Side-chain replacements in a minibinder against a Fido domain

The target is a bacterial Fido domain-containing protein, or one domain of it, with this sequence: MTFILLDAGSVEALHDMVLNPGELQGRARDKSLEGALGRVDNRLIYGMIGDVFNLAAAYATAISTGHCFNDASKRTAYRAMLVCLQLNGIRIDHDTAEVGDRIIALAQGLIGEEAMADWLRMKAR

Its site is mostly helical, taking in residues from Gly9 to Val18 and from Tyr78 to Leu87, along with Thr96. Loops contribute Ile4 to Asp7, Leu19, Arg91 and His94.

The starting design is a minibinder of 63 residues: NDRYAERLFKGVKAGLQAATSKRAVRRILREVHRLKRQPGGRASRRVVTAFGIAYVFAYEALQ

Predicted structure:
């Protein structure tokens, strides 16, 4: 089972695209992004991510909670999640506001990664 | 490859910021599709990902 994966350079490009004028560019900490993505990669290697919905949710969690960027971490996580799905052949029927609310809840710990994956599966119709 | 992906990202971002109509956004999406089909579109994971990113941003601007 092979997924198309995100790397740090691609996630930084997503971050650059979502920044609003006046927001701080750049990573919050050196290499924190690589660490967060590396943990997702390790989970894949050990068979701990079962499908593309779990993978997309894992990226959303890693980026939104991983202290990866100065600004726009949640917006970057949102886009990374959607890009992961798109690259792996999944289209979701989504309302931008609804997805945004879910990302905020995930970042606050109000929902878990598994709940996000289940929600994505529901939207993939 | 990294340079091409960066130019694609910046071009799509600039185009979407300048777009004042859904017609203009559809033009950007068609251009992204055209570039993805060129022989170099499978050059690396970074290039493949760059097209995915451009597609998602252009598609969402149409919503």
């Amino acid at each position: 089972m092979t997924f198309i994966l995100l790397d740090a350079g691609s996630v930084e490009a997503l971050h650059d695209m979502v920044l609003n004028p006046g927001e701080l560019q750049g990573r919050a900490r050196d290499k924190s992004l690589e660490g967060a993505l590396g943990r997702v990669d390790n989970r894949l290697i050990y068979g701990m991510i079962g499908d593309v919905f779990n993978l997309a949710a894992a990226y959303a969690t890693a980026i939104s909670t991983g202290h990866c960027f100065n600004d726009a971490s949640k917006r970057t996580a949102y886009r990374a999640m959607l890009v992961c799905l798109q690259l792996n052949g999944i289209r979701i029927d989504h309302d931008t506001a609804e997805v945004g609310d879910r990302i905020i809840a995930l970042a606050q710990g109000l929902i878990g990664e598994e709940a996000m994956a289940d929600w994505l599966r529901m939207k993939a119709r | 490859n990294d340079r091409y992906a960066e130019r694609l990202f910046k071009g799509v971002k600039a185009g979407l910021q300048a777009a004042t109509s859904k017609r203009a956004v559809r033009r950007i999406l068609r251009e992204v599709h055209r570039l993805k089909r060129q022989p170099g579109g499978r050059a690396s994971r970074r290039v493949v990902t760059a097209f995915g990113i451009a597609y998602v941003f252009a598609y969402e601007a149409l919503q």

It meets the target through its helices 1 and 4. Every structure and effect on binding described here comes from computation rather than experiment. Each mutant is made from, and compared with, the best design so far, called the reference.

Phe9→Leu ranks far better than the starting design. In binder helix 1, the phenylalanine lies against target Ala13 and Met17, whereas leucine keeps only Met17. Elsewhere, binder Lys13 gains a hydrogen bond to the backbone of target Leu19, and binder Arg46 and Ile53 reach target Gly9 and Met17, respectively. The smaller side chain may let both helices settle more closely. This mutant becomes the reference.

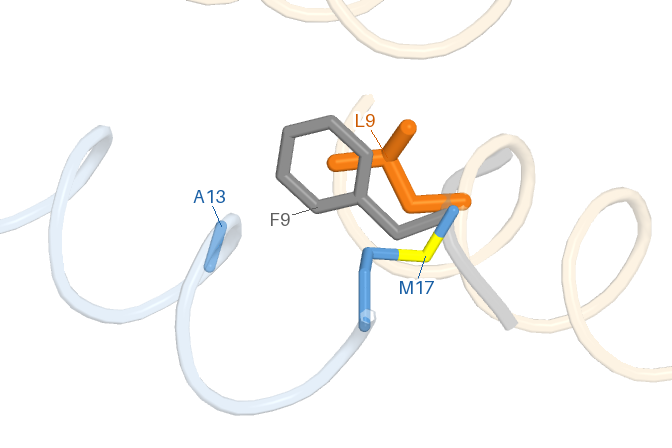
Phe9→Leu beside target Ala13 and Met17, with the old side chain gray, the new one orange and target residues blue. Dashes in these pictures mark polar contacts in a single prediction; the text follows the consensus of the predictions, so the two can differ.

With Arg45→Leu/Thr49→Ile, both in helix 4, the modelled interface improves. Arg45 has no stable partner, and its successor only grazes target Ile4. Ile49 keeps the threonine's contact with target Leu87 and adds Leu6 and Ser10. A larger nonpolar side chain plausibly suits the space between these leucines, although neither replacement is tested alone. Both are carried forward.

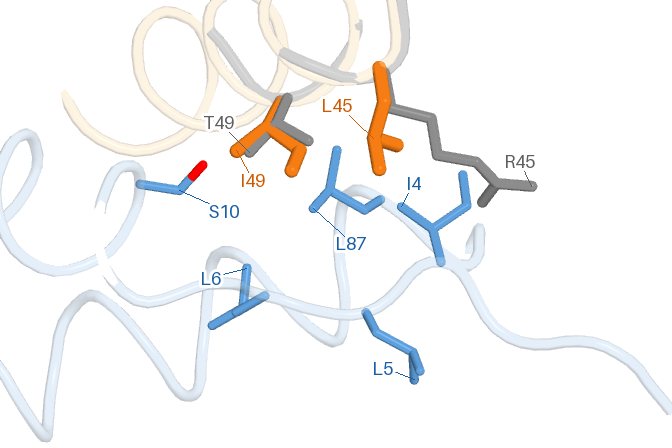
Arg45→Leu/Thr49→Ile with target Ile4, Leu5, Leu6, Ser10 and Leu87.

Val56→Asp/Glu60→Ser is predicted to bind far more weakly. In the reference, Val56 of helix 4 nestles against target Leu82, Val83 and Gln86, while Glu60 hydrogen-bonds to target Tyr78, His94 and Thr96 and rests on Arg79 and Leu82. The mutant cannot be placed reliably on the target. A charge in a largely nonpolar patch, a serine too short for the glutamate's partners, or both could be responsible.

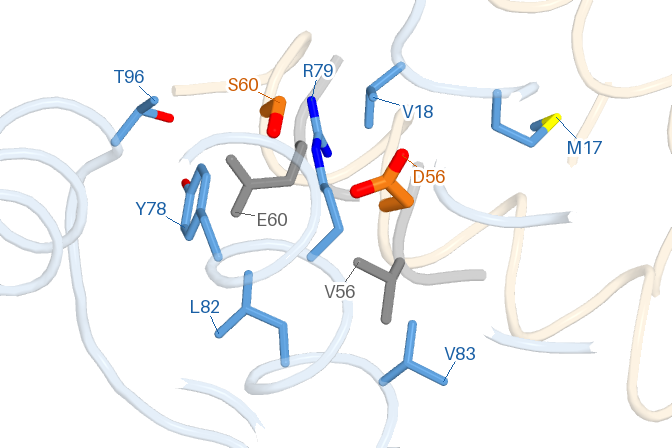
Val56→Asp/Glu60→Ser laid onto the reference pose, near target Tyr78, Arg79, Leu82, Val83 and Thr96.

Asp2→Val is predicted to be harmless but no better. Neither side chain, at the beginning of helix 1, engages the target consistently. Binder Arg46 gains contacts with target Gly9 and Ser10 without evident benefit, and the reference keeps Asp2.

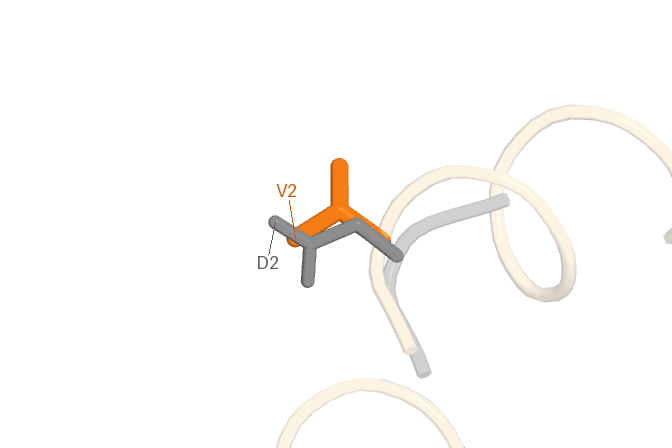
Asp2→Val, with no target residue near enough to be drawn.

Arg46→His makes the modelled interface deteriorate sharply. The arginine, in helix 4, forms a salt bridge with target Asp7 and lies against Gly9. Histidine, shorter and usually uncharged, holds no lasting contact, although this comparison alone cannot show that the lost bridge causes the decline. Arg46 stays.

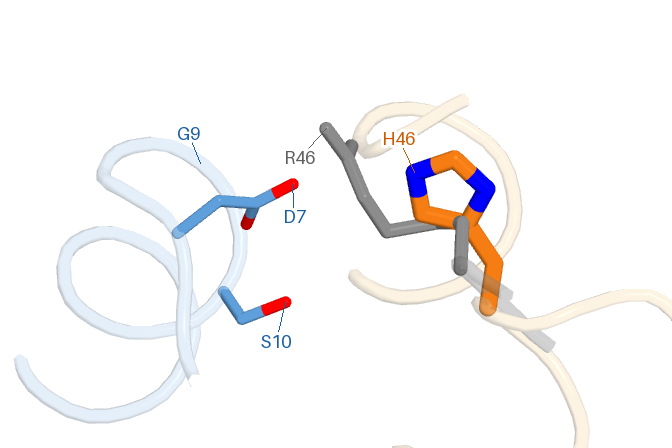
Arg46→His with target Asp7, Gly9 and Ser10.

Lys13→Met/Ile49→Val ranks far worse and is set aside. In the reference, Lys13 of helix 1 hydrogen-bonds to the backbone of target Asp16 and Leu19 and leans on Met17. Methionine cannot donate such bonds, and valine offers less surface than isoleucine to target Leu6, Ser10 and Leu87. Either loss might matter, but the mutant's position on the target is too uncertain to read its contacts.

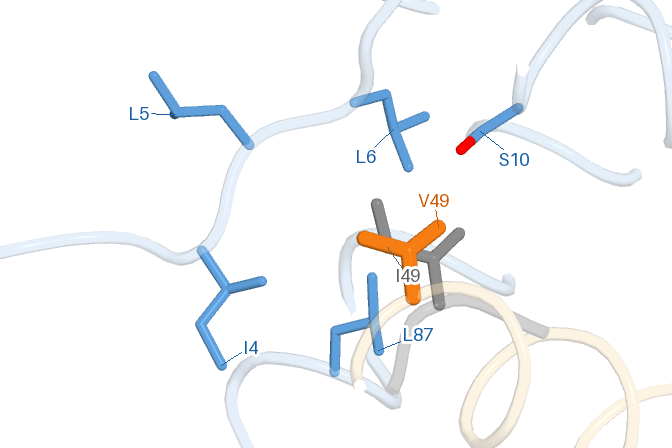
The Ile49→Val replacement with target Ile4, Leu5, Leu6, Ser10 and Leu87.

Leu45→Met leaves the ranking about where it was. Both nonpolar side chains merely brush target Ile4, so there is probably little to gain or lose by exchanging them. The reference retains leucine.

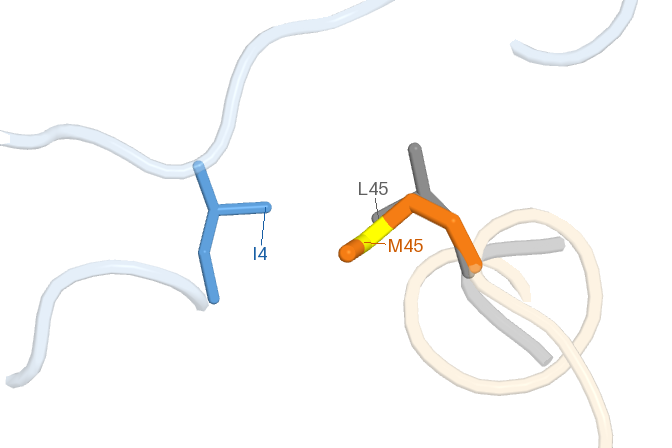
Leu45→Met beside target Ile4.

Tyr55→Glu is predicted to bind more tightly. The tyrosine, in helix 4, rests against target Gln86. Glutamate preserves that contact and adds a hydrogen bond to the same residue, while binder Arg46 comes to lie against target Ser10. A carboxylate is a good acceptor for a glutamine amide, which may explain the gain. This mutant is the new reference.

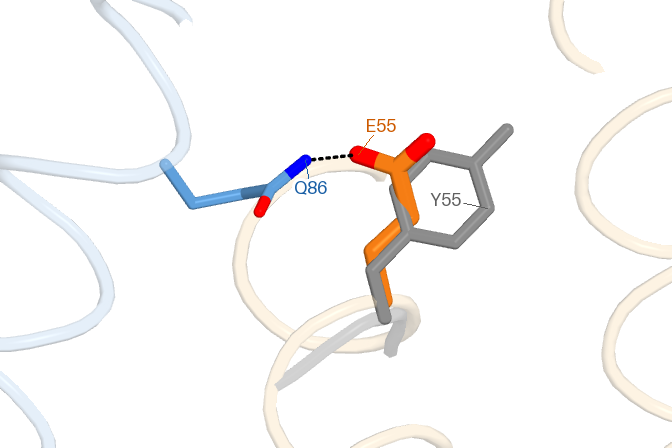
Tyr55→Glu beside target Gln86.

Leu9→Arg is predicted to be very harmful. Leucine makes a nonpolar contact with target Met17, whereas the arginine mutant yields no dependable arrangement of the complex. Together with the phenylalanine result, this suggests that the position prefers a hydrophobic side chain of moderate size to a bulky or charged one. Leu9 remains.

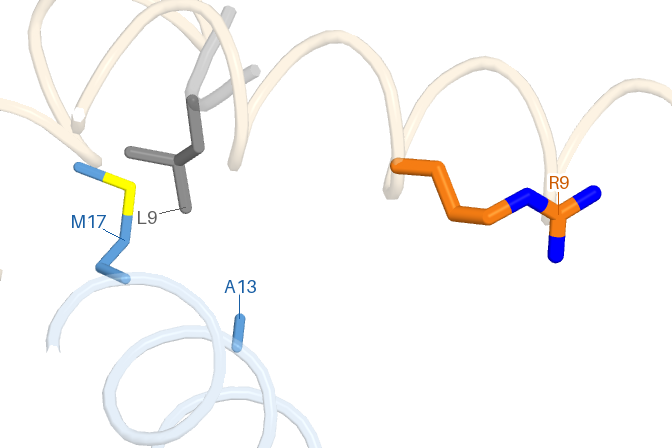
Leu9→Arg laid onto the reference pose, with target Ala13 and Met17.

Arg46→Gln ranks about level with the reference and is not adopted. Glutamine gives up the salt bridge to target Asp7, the hydrogen bond to Ser10 and the packing against Gly9 and Ser10, and binder Ile49 loses touch with target Leu6. The bridge therefore appears dispensable, at least in this reference. Histidine, tried before Glu55 was introduced, also lacks stable contacts, so the contacts do not explain why the two fare so differently.

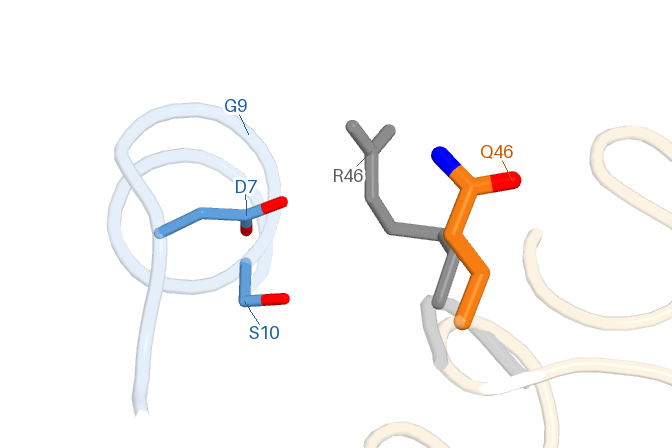
Arg46→Gln with target Asp7, Gly9 and Ser10.

The modelled interface deteriorates with Tyr59→Arg. The tyrosine, late in helix 4, lies against target Arg91. Arginine does so too and adds a hydrogen bond to target Gln86, but it brings like charges together. Binder Glu55 also loses its packing against target Gln86, as does binder Ile49 against target Leu6. Repulsion and looser packing probably outweigh the new bond, and Tyr59 is kept.

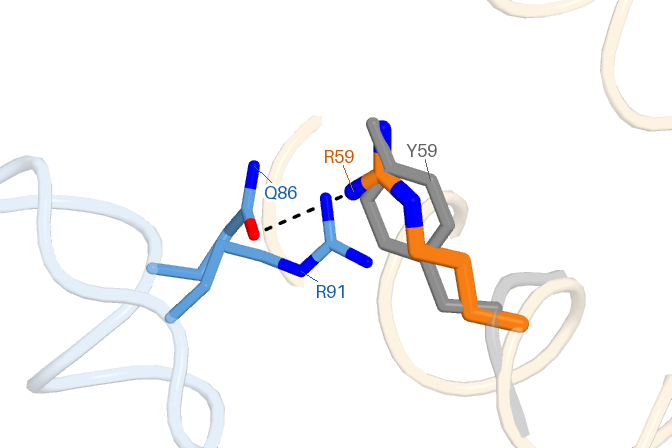
Tyr59→Arg with target Gln86 and Arg91.

Much weaker binding is predicted for Val56→Ala. Valine fits against target Leu82, Val83 and Gln86, whereas alanine only skims Arg79, Val83 and Gln86. Binder Arg46 parts from target Ser10, and binder Ile53 from target Met17. A new hydrogen bond from the backbone of binder Gly52 to target Gln86 and a salt bridge from binder Glu60 to target Arg79 do not compensate. Filling this nonpolar patch seems to matter more than adding polar contacts around it, and Val56 stays.

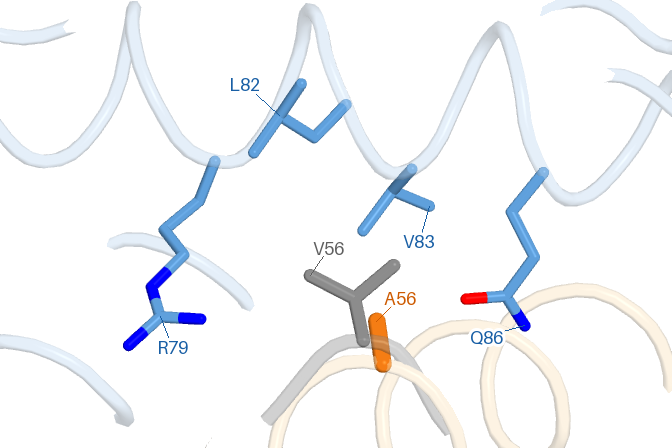
Val56→Ala with target Arg79, Leu82, Val83 and Gln86.

Gln63→Asn is predicted to be neutral. In the loop that ends the binder, glutamine makes only glancing contact with target His94, while asparagine hydrogen-bonds to that residue's backbone. A bond at a potentially mobile chain end may be worth little, and the reference is unchanged.

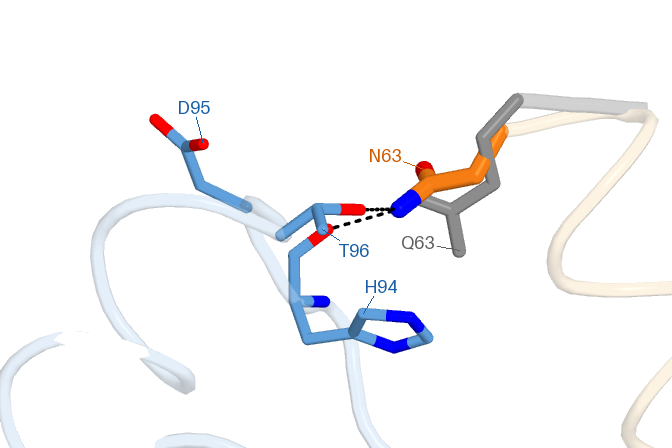
Gln63→Asn with target His94, Asp95 and Thr96.

Gln63→Gly ranks worse and is dropped. The faint contact with target His94 disappears, which seems too small a loss to explain the result. The greater backbone freedom of glycine may contribute.

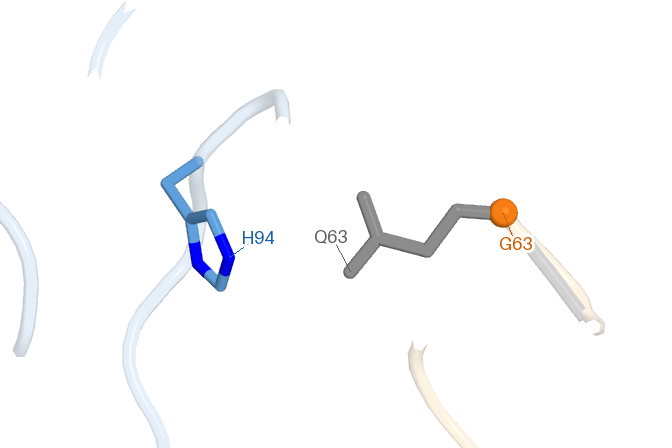
Gln63→Gly beside target His94.

Lys13→Ile/Ile49→Tyr is predicted to be severely harmful, and no trustworthy model of the complex emerges. Isoleucine cannot reproduce the lysine's hydrogen bonds to the backbone of target Asp16 and Leu19, and tyrosine may be too large for the space beside target Leu6, Ser10 and Leu87. Because the two positions again change together, their effects cannot be separated. Neither replacement is kept.

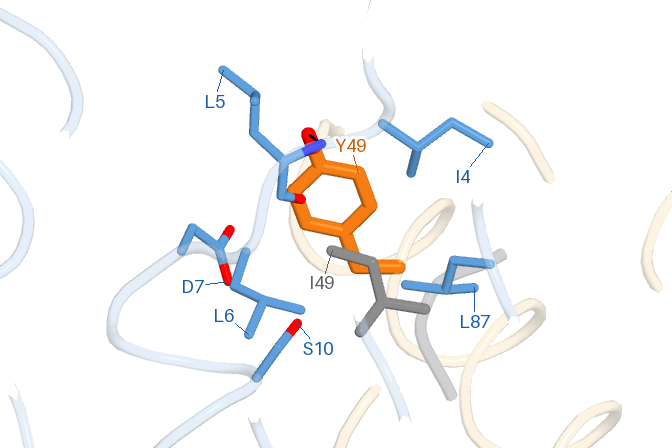
The Ile49→Tyr replacement with target Ile4 to Asp7, Ser10 and Leu87.

Val12→Trp is predicted to bind more weakly. The valine, in helix 1, just reaches target Met17, and tryptophan finds no stable partner despite its size. Binder Lys13 loses its hydrogen bond to target Leu19, while binder Arg46 and Glu60 lose their packing against target Ser10 and Leu82, respectively. The large ring may disturb how the binder sits, and Val12 is retained.

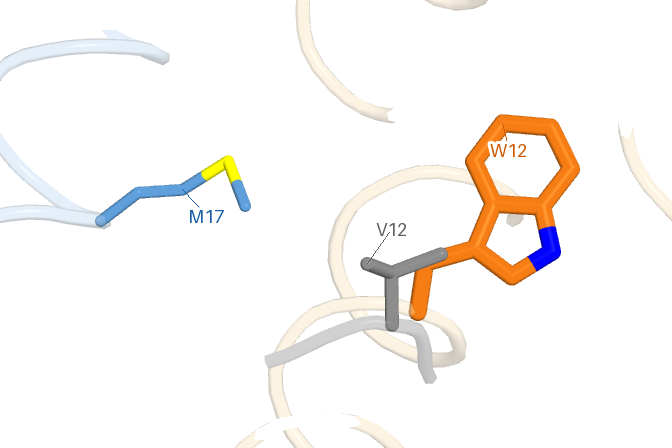
Val12→Trp beside target Met17.

With Val48→Ile, the modelled interface is essentially as good as before. Either residue at this helix 4 position lightly touches target Ile4 and Leu87, so the extra carbon apparently fills no useful space. Val48 stays.

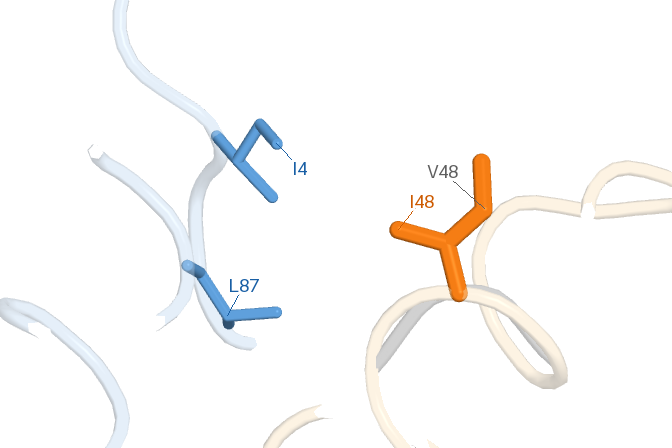
Val48→Ile with target Ile4 and Leu87.

The best design overall carries Phe9→Leu/Arg45→Leu/Thr49→Ile/Tyr55→Glu. It ranks far better than the start, and its interface is predicted with confidence. Its sequence is: NDRYAERLLKGVKAGLQAATSKRAVRRILREVHRLKRQPGGRASLRVVIAFGIAEVFAYEALQ

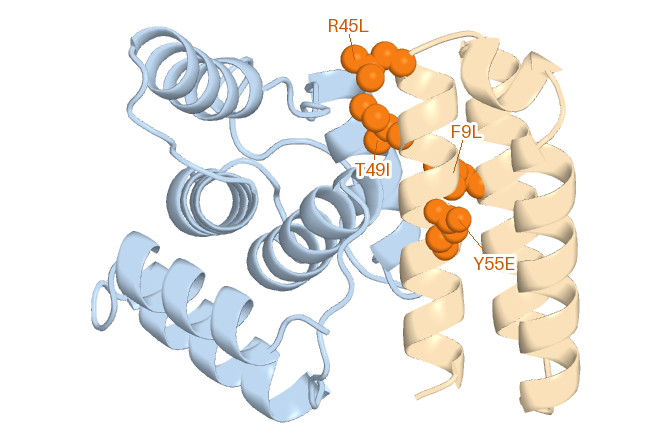
The whole final complex, with the target pale blue, the binder pale orange and side chains that differ from the start as orange spheres.

The predictions favor a binder that covers the target's nonpolar surface with well-fitted hydrophobic side chains. The clearest cases are leucine at binder position 9, against target Met17, and valine at 56, against target Leu82 and Val83. Isoleucine at 49 spans target Leu6 and Leu87, though its benefit is seen only together with binder Leu45. Binder Ile53 and Phe57 complete this surface around target Leu14 and Met17, but are never varied.

Around that core, the predictions favor glutamate at binder position 55, bonded to target Gln86, and tyrosine over arginine at 59, beside target Arg91. Binder Lys13 supplies hydrogen bonds to the target backbone, and binder Glu60 bonds to target Tyr78, His94 and Thr96. Both seem worth keeping, although neither is replaced alone. Position 46 accepts arginine or glutamine, but histidine fares poorly. The other changes to avoid are phenylalanine or arginine at 9, tryptophan at 12, alanine and probably a charge at 56, and glycine at 63.